Scientist: The target is a putative sensor protein kinase from Lactococcus lactis subsp. cremoris, possibly just one domain: MNLSEIHRIVYNICKKEYLYMKRKKDTLVNLNDTIKRVIEKVQPKIPQKISFDKELNATLHIDEVILKKIIRIFLENASKTADPKSVLKIALLRQGYSIDIAVSNEGVNFIYEEKKAISKLNLSDDTLETRTTIGLSLINEYAEACGAWFFLSDNFPSGNVFHLVFNQNQEKR

The starting minibinder, 63 residues long: MTVEEALRIAIEHYGITDEEQKEDLRKAFERAREGKPGSIILSGPNVRDVSLLKRLLDLLQER

In silico complex, binder last:
Amino acid sequence: MNLSEIHRIVYNICKKEYLYMKRKKDTLVNLNDTIKRVIEKVQPKIPQKISFDKELNATLHIDEVILKKIIRIFLENASKTADPKSVLKIALLRQGYSIDIAVSNEGVNFIYEEKKAISKLNLSDDTLETRTTIGLSLINEYAEACGAWFFLSDNFPSGNVFHLVFNQNQEKR
Amino acid sequence: MTVEEALRIAIEHYGITDEEQKEDLRKAFERAREGKPGSIILSGPNVRDVSLLKRLLDLLQER
């Protein structure tokens, strides 16, 4: 199987996920419980320990399937760009009237060009040999389906932070 | 609040110097003004102040 065929297969998989999320079904979702369930599924698949620093018991009216996909993508990408011996951190934070799900690592910081590629679908990029880039390309569509913002920023003293940010005015019933 | 006002505040606070990064941020703020969600990519030192971005997005949607 050549590289072009691999790109097409991965692109079609991501496209199918995109079409699914257009038919989302919102339910009342406990964020702590959902995060814990995603950690349980991801932890055996990556070398890093995942540390969950829960700060609040928050509930949103959203599609849990889409939420799980976003958190899984954050953890998988944080894992691929971090030292296998490091710890990945996920936090559930309230900042003013917003809820922020933040996944951070201590790996090498993305430069702006890499961050930009992450925020857009890019099937011709040589880095598409890693499935991570394609998964992150769909984050914008997944976040939009949840009514959330995606932020990608730097960690201190090094590393990356993936944020999914909900505005309280949009979600709570 | 206008897109240009929000952009000036964010550029100053986050120390953004790359012109392409500024233009990408402008597009995100334009989406916020339209009531649409989106994404923001920051390259720089002040990751702890995500609340500023959220505040600016909220203010843009009120106009």
């Amino acid at each position: 199987m050549n590289l072009s065929e691999i790109h097409r297969i991965v692109y079609n998989i991501c496209k199918k996920e995109y079409l699914y999320m257009k038919r989302k079904k919102d339910t009342l979702v406990n964020l702590n419980d959902t995060i814990k369930r995603v950690i349980e599924k991801v932890q055996p698949k990556i070398p890093q320990k995942i540390s969950f620093d829960k700060e609040l018991n928050a509930t949103l009216h959203i599609d849990e399937v889409i939420l799980k996909k976003i958190i899984r993508i954050f953890l998988e990408n944080a894992s691929k760009t971090a030292d296998p011996k490091s710890v990945l951190k996920i936090a559930l934070l309230r900042q003013g009237y917003s809820i922020d799900i933040a996944v951070s690592n201590e790996g090498v910081n993305f430069i702006y060009e890499e961050k930009k590629a992450i925020s857009k679908l890019n099937l011709s990029d040589d880095t598409l040999e890693t499935r991570t880039t394609i998964g992150l390309s769909l984050i914008n569509e997944y976040a939009e389906a949840c009514g959330a913002w995606f932020f990608l920023s730097d960690n201190f003293p090094s590393g990356n932070v993936f944020h999914l940010v909900f505005n309280q005015n949009q979600e709570k019933r | 609040m206008t897109v240009e006002e929000a952009l000036r505040i964010a550029i100053e606070h986050y120390g953004i110097t790359d012109e392409e990064q500024k233009e990408d941020l402008r597009k995100a703020f334009e989406r916020a003004r339209e009531g649409k969600p989106g994404s923001i990519i920051l390259s720089g030192p002040n990751v702890r102040d995500v609340s500023l971005l959220k505040r600016l997005l909220d203010l843009l949607q009120e106009r």

Where do they meet?

Colleague: Binder G38, I40 and L42 pair backbones with the target strand carrying F150 and L152. Binder helices cover target W149 and F151, while binder I41 rests against target Y112 and K115. All these structures, and every verdict on binding, are computed rather than measured. Residues numbered above 63 are the target's, the rest the binder's, and each step builds on the reference, the best design so far.

Scientist: With L to E at position 42, is the complex more or less stable?

Colleague: Far less stable, by prediction. L42's backbone hydrogen-bonds to target K115 and L152, but the variant has no reliable pose. A charge may be poorly tolerated beside the paired strands.

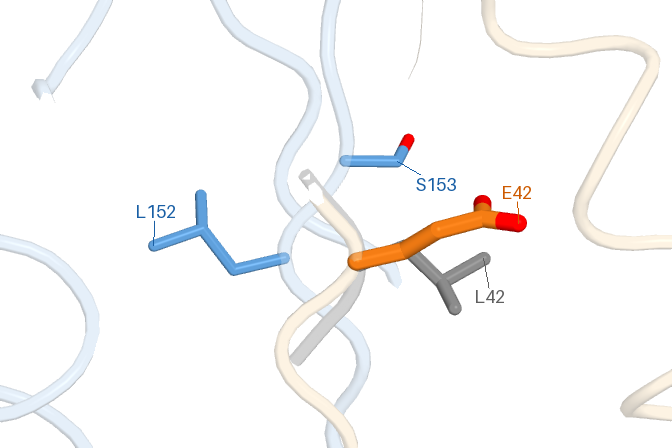
L to E at position 42 near target L152 and S153, with the old side chain gray, the new orange and target residues blue. These views use one predicted model apiece and draw its polar contacts as dashes; the text counts only contacts that most of the models share.

Scientist: Is binding retained with G to A at position 38, I to R at 41, L to V at 57 and D to L at 58?

Colleague: Predicted binding falls far short, with no dependable placement. The swaps involve strand pairing, hydrophobic packing and a hydrogen bond to target N167, and none can be blamed alone.

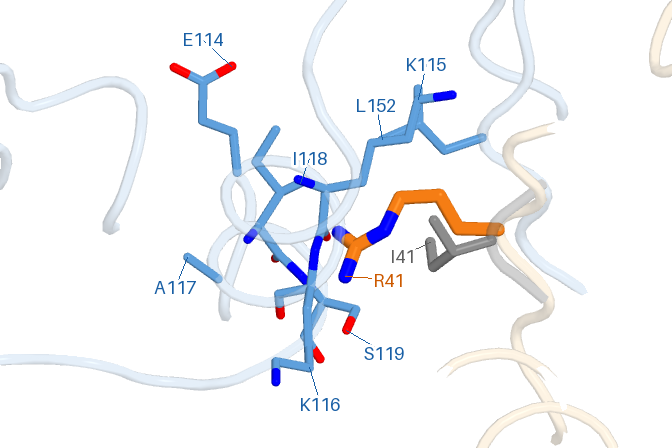
I to R at position 41, overlaid on the earlier pose, near target K115, S119 and L152.

Scientist: Does it lose grip with S to T at position 43, V to A at 50, L to M at 53 and K to I at 54?

Colleague: No, the modelled grip is about the same. I54 adds contacts with target Q95, D100 and F151, while the smaller A50 leaves F151. Gains and losses may cancel, and the reference stays.

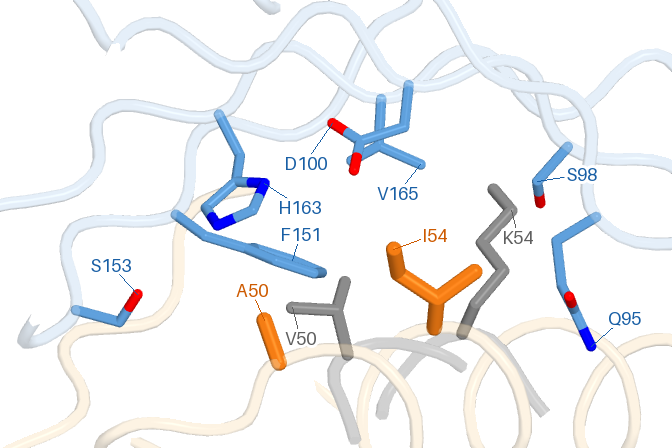
K to I at position 54 and V to A at 50, near target Q95, F151 and H163.

Scientist: Is L to F at position 57 bad news?

Colleague: It's neutral news for predicted binding, and isn't kept. The ring touches target W149 and F151 as leucine does, apparently doing the same hydrophobic job.

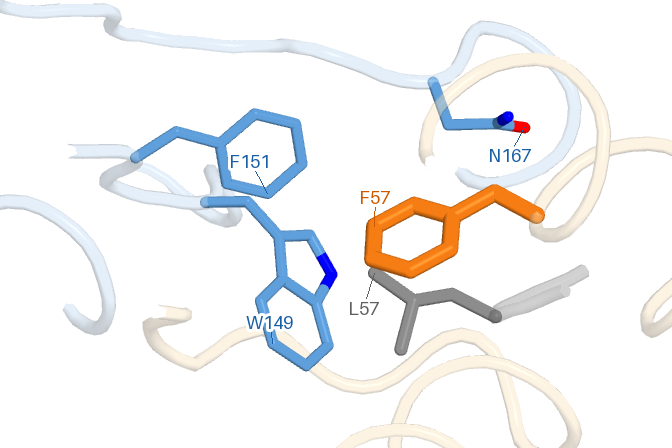
L to F at position 57, near target W149 and F151.

Scientist: How stable is the complex with D to E at position 24, I to L at 41, L to F at 53 and K to M at 54?

Colleague: Less stable, as computed. Position 24 loses its hydrogen bond to target Y112, and 41 leaves Y112 and S119. F53 still meets F151 and M54 adds Q95 and D100, but perhaps that can't offset the losses.

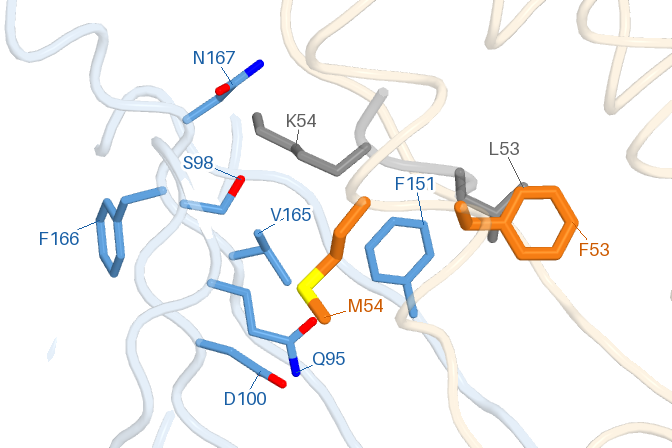
K to M at position 54 and L to F at 53, near target Q95, D100 and F151.

Scientist: Does H to Y at position 13 exceed, match or trail the reference?

Colleague: It roughly matches it in predicted binding, so H13 stays. Neither ring makes lasting contact with the target from the binder's first helix.

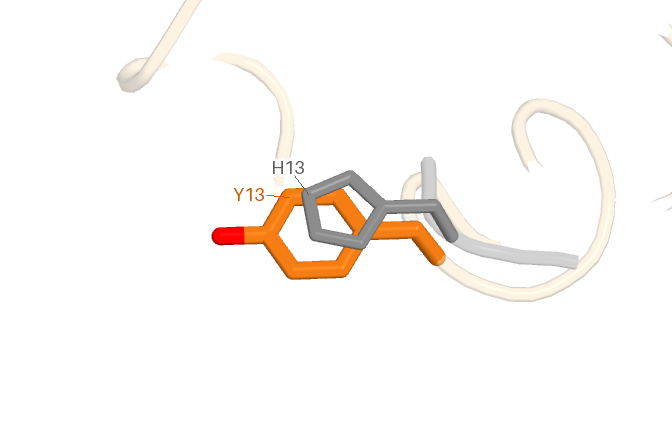
H to Y at position 13, with no target residue close enough to draw.

Scientist: Does G to Y at position 38 cost any grip?

Colleague: Yes, the predicted grip loosens sharply. G38, just before the binder's strand, bonds backbone to backbone with target F150. Tyrosine yields no convincing pose, perhaps because this loop needs glycine's small size or flexibility.

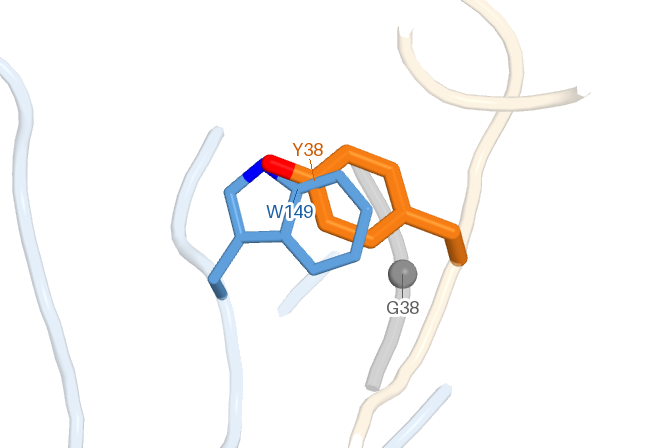
G to Y at position 38, overlaid on the earlier pose, near target W149.

Scientist: And G to W at position 38, good news or bad?

Colleague: Bad: modelled binding suffers greatly, again without a trustworthy placement. A second bulky ring faring this way supports the idea that there is little room where the backbone meets target F150.

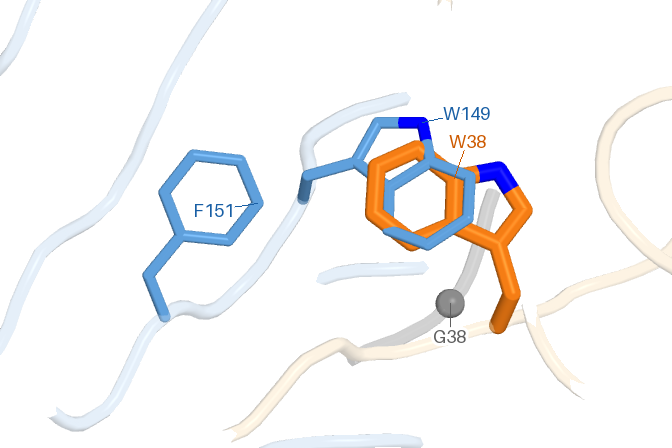
G to W at position 38, overlaid on the earlier pose, near target W149 and F151.

Scientist: Take S to Y at position 39, L to D at 42, G to Y at 44 and D to Y at 58. More or less stable?

Colleague: Less stable in the model. Y39 gains target S119 and Y58 reaches Y97 and N169, but positions 42 and 44 lose their backbone bonds to K115, L152 and D154. Added surface contact may not repay a frayed strand.

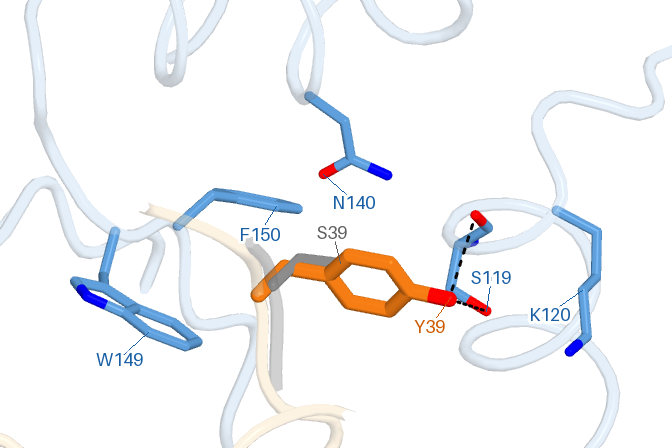
S to Y at position 39, near target S119, N140 and F150.

Scientist: How does R to H at position 48 compare with the reference?

Colleague: It exceeds it in predicted binding and becomes the new reference. Arginine in this binder loop has no settled partner, whereas histidine lies against target F156. A compact ring plausibly suits that aromatic neighbour better than a long, mobile chain.

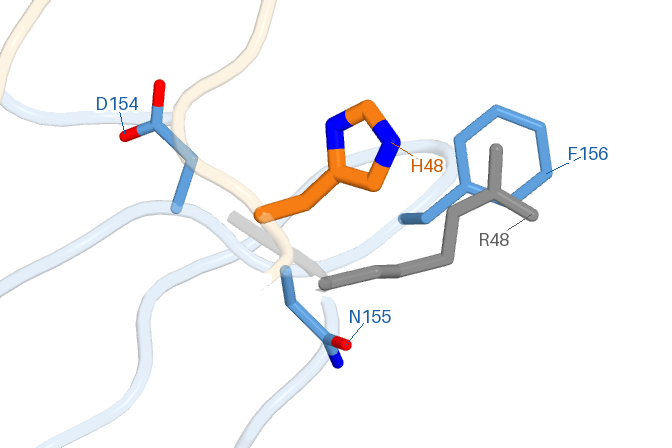
R to H at position 48, with the old binder overlaid on the new pose, near target D154, N155 and F156.

Scientist: Does it lose grip with I to L at position 40?

Colleague: Yes, the computed grip loosens. Leucine keeps the backbone bonds to target F150 and L152 and still touches F151, but leaves W149. Isoleucine branches next to the backbone, which generally suits strands and may fit better here.

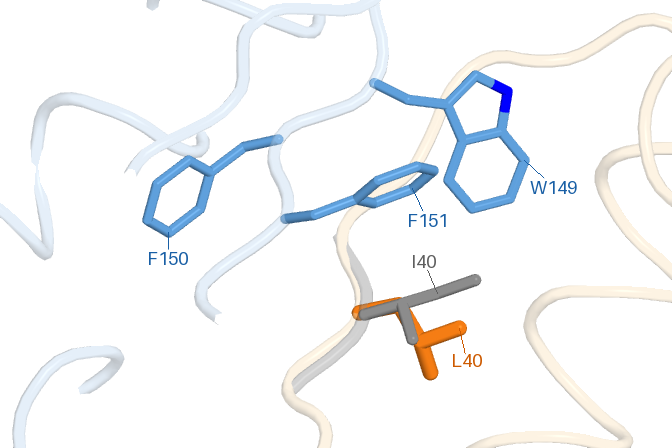
I to L at position 40, near target W149, F150 and F151.

Scientist: What's the news on S to K at position 39, S to P at 43, V to P at 50 and L to I at 53?

Colleague: Predicted binding suffers. K39 adds target S119 and N140, and P50 and I53 still meet F151, but P43 gives up Y112 and K115. Binder D24 and I41 also leave Y112. Proline's rigidity might disturb that side, though no swap is isolated.

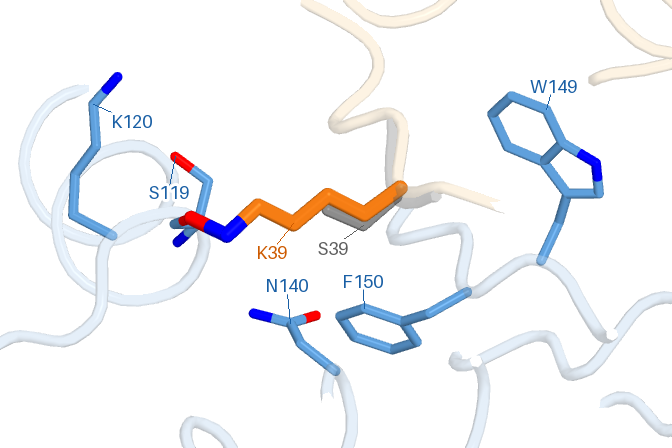
S to K at position 39, near target S119, N140 and F150.

Scientist: With L to Y at position 42, is the complex more or less stable?

Colleague: Much less stable, by prediction. The backbone bonds survive and the ring touches target S153, yet binder S43 loses Y112 and S51 loses its bonds to Q95. The bulk may shift the binder. Given the acidic swaps too, this position seems to want leucine's size and nonpolar character.

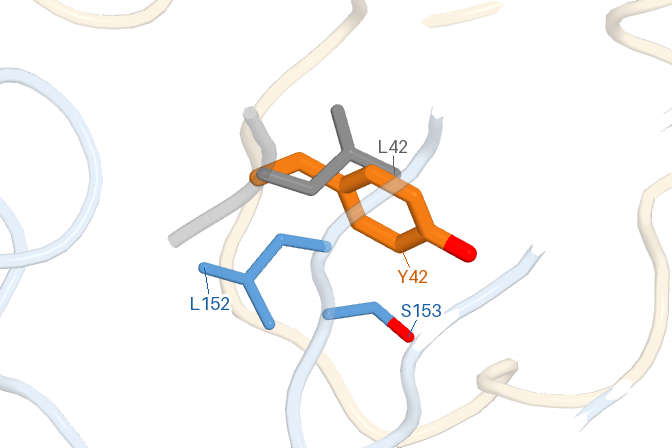
L to Y at position 42, near target L152 and S153.

Scientist: Is binding retained with D to G at position 18, K to Y at 36, I to V at 41 and V to L at 50?

Colleague: Computed binding falls far short, and no credible pose emerges. D18 and K36 only graze the target, while I41 sits against Y112, K115 and L152, and V50 against F151. Altered packing or altered binder loops could be responsible.

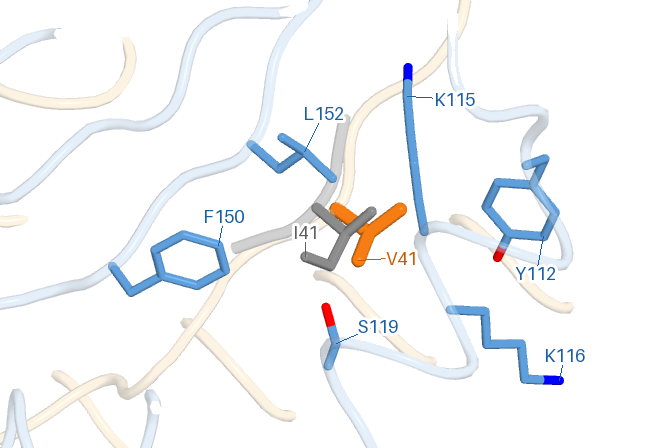
I to V at position 41, near target Y112, K115 and L152.

Scientist: What does I to H at position 40 do to the grip?

Colleague: It loosens it drastically in the model, leaving the placement uncertain. I40 nestles against target W149 and F151 in the middle of the paired strand, where a polar ring is probably costly to bury.

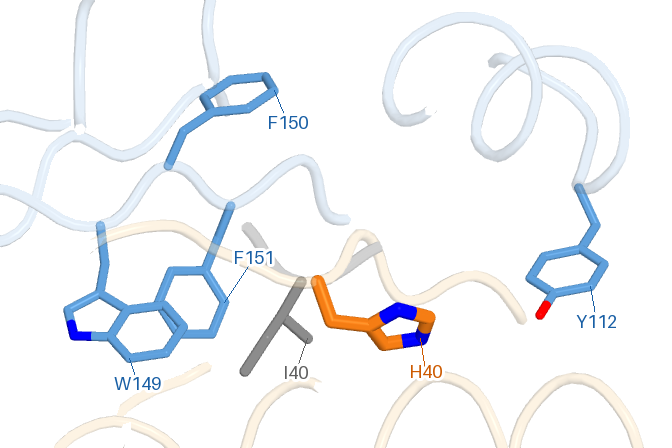
I to H at position 40, near target W149, F150 and F151.

Scientist: Is L to I at position 57 bad news?

Colleague: No, good news: predicted binding rises, and I57 joins H48 in the reference. Both side chains reach from the last helix to target W149 and F151, and binder S51 even loses a bond to Q95. The contacts don't explain the gain.

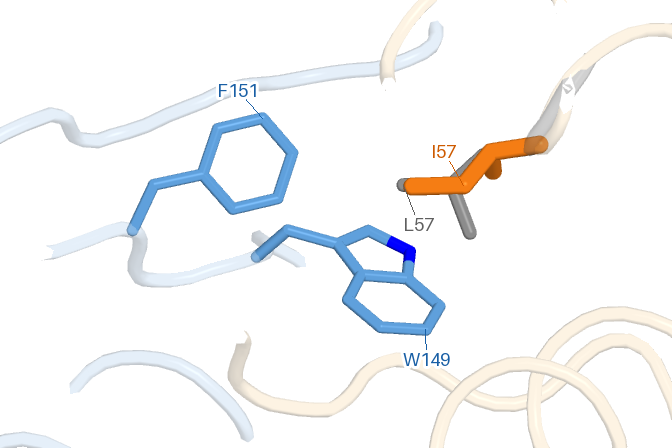
L to I at position 57, near target W149 and F151.

Scientist: With I57 in place, how does I to L at position 40 affect stability?

Colleague: The modelled complex is far less stable. This time leucine keeps all of isoleucine's partners, though binder Q61 loses a bond to target N167. That hardly explains so large a drop, but it suggests that shape at 40 matters beyond merely touching W149.

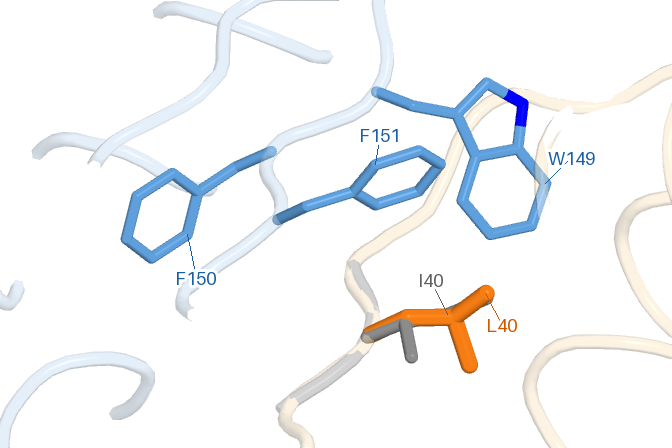
I to L at position 40, near target W149, F150 and F151.

Scientist: How do G to Q at position 15, V to A at 47, D to Q at 58 and Q to E at 61 compare with the reference?

Colleague: Together they exceed its predicted binding, and all four carry forward. Position 58 moves its hydrogen bond from target N167 to Q95's backbone, while E61 keeps a bond to N167 and also rests against it. A47 still touches D154, and Q15 has no lasting partner. The polar contacts may be better arranged, but no single swap earns the credit.

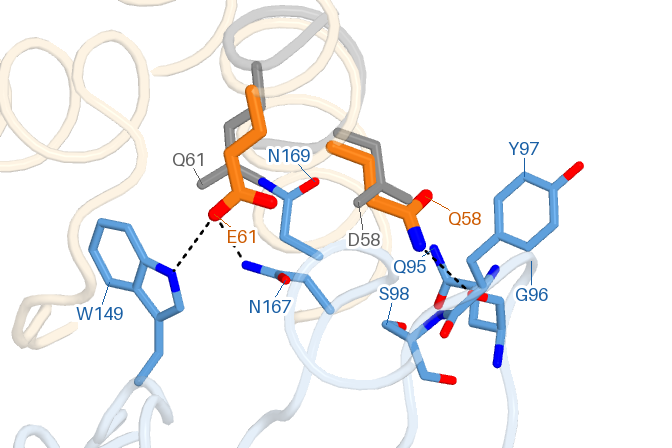
Q to E at position 61 and D to Q at 58, near target Q95 and N167.

Scientist: Does it lose grip with E to H at position 20, K to I at 36, H to Y at 48 and R to I at 55?

Colleague: Yes, the expected grip loosens greatly. Y48 spreads over target D154, N155 and F156, and the isoleucines only brush the target, like their predecessors. But E20's salt bridge to K116 disappears, as does D24's to K120. Losing those charge pairs may contribute.

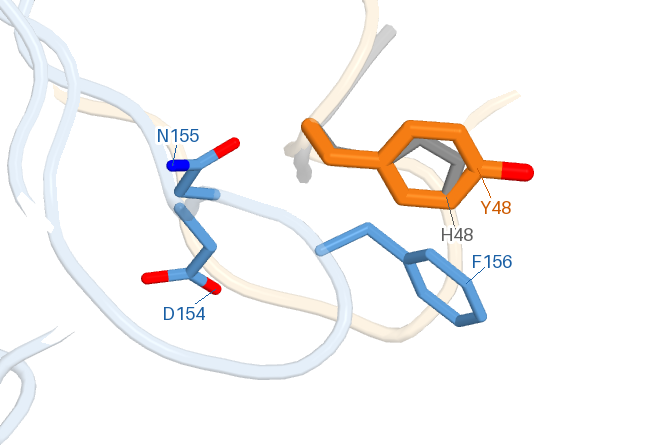
H to Y at position 48, near target D154, N155 and F156.

Scientist: Which design comes out best?

Colleague: The one carrying Q15, A47, H48, I57, Q58 and E61, predicted to bind far better than the start, with a confidently modelled interface: MTVEEALRIAIEHYQITDEEQKEDLRKAFERAREGKPGSIILSGPNAHDVSLLKRLIQLLEER

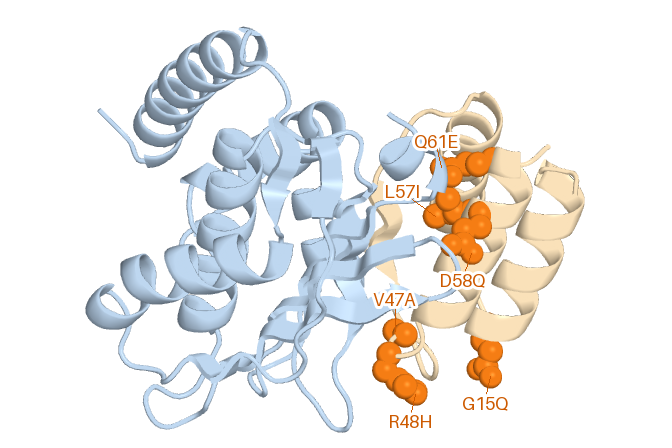
The final complex, target pale blue and binder pale orange, with side chains that differ from the start as orange spheres.

Scientist: So what does this target want from a binder?

Colleague: The predictions favor an intact strand paired with target F150 and L152: glycine at 38, isoleucine at 40 and leucine at 42, with I41 facing Y112 and K115. They favor hydrophobic cover over target W149 and F151, especially isoleucine at 57, and histidine at 48 against F156. Less certainly, since the evidence comes from grouped swaps, they favor acidic residues at 20 and 24 facing the target's lysines, and hydrogen-bonding side chains at 58 and 61. They disfavor bulk at 38, acids or tyrosine at 42, and histidine or even leucine at 40.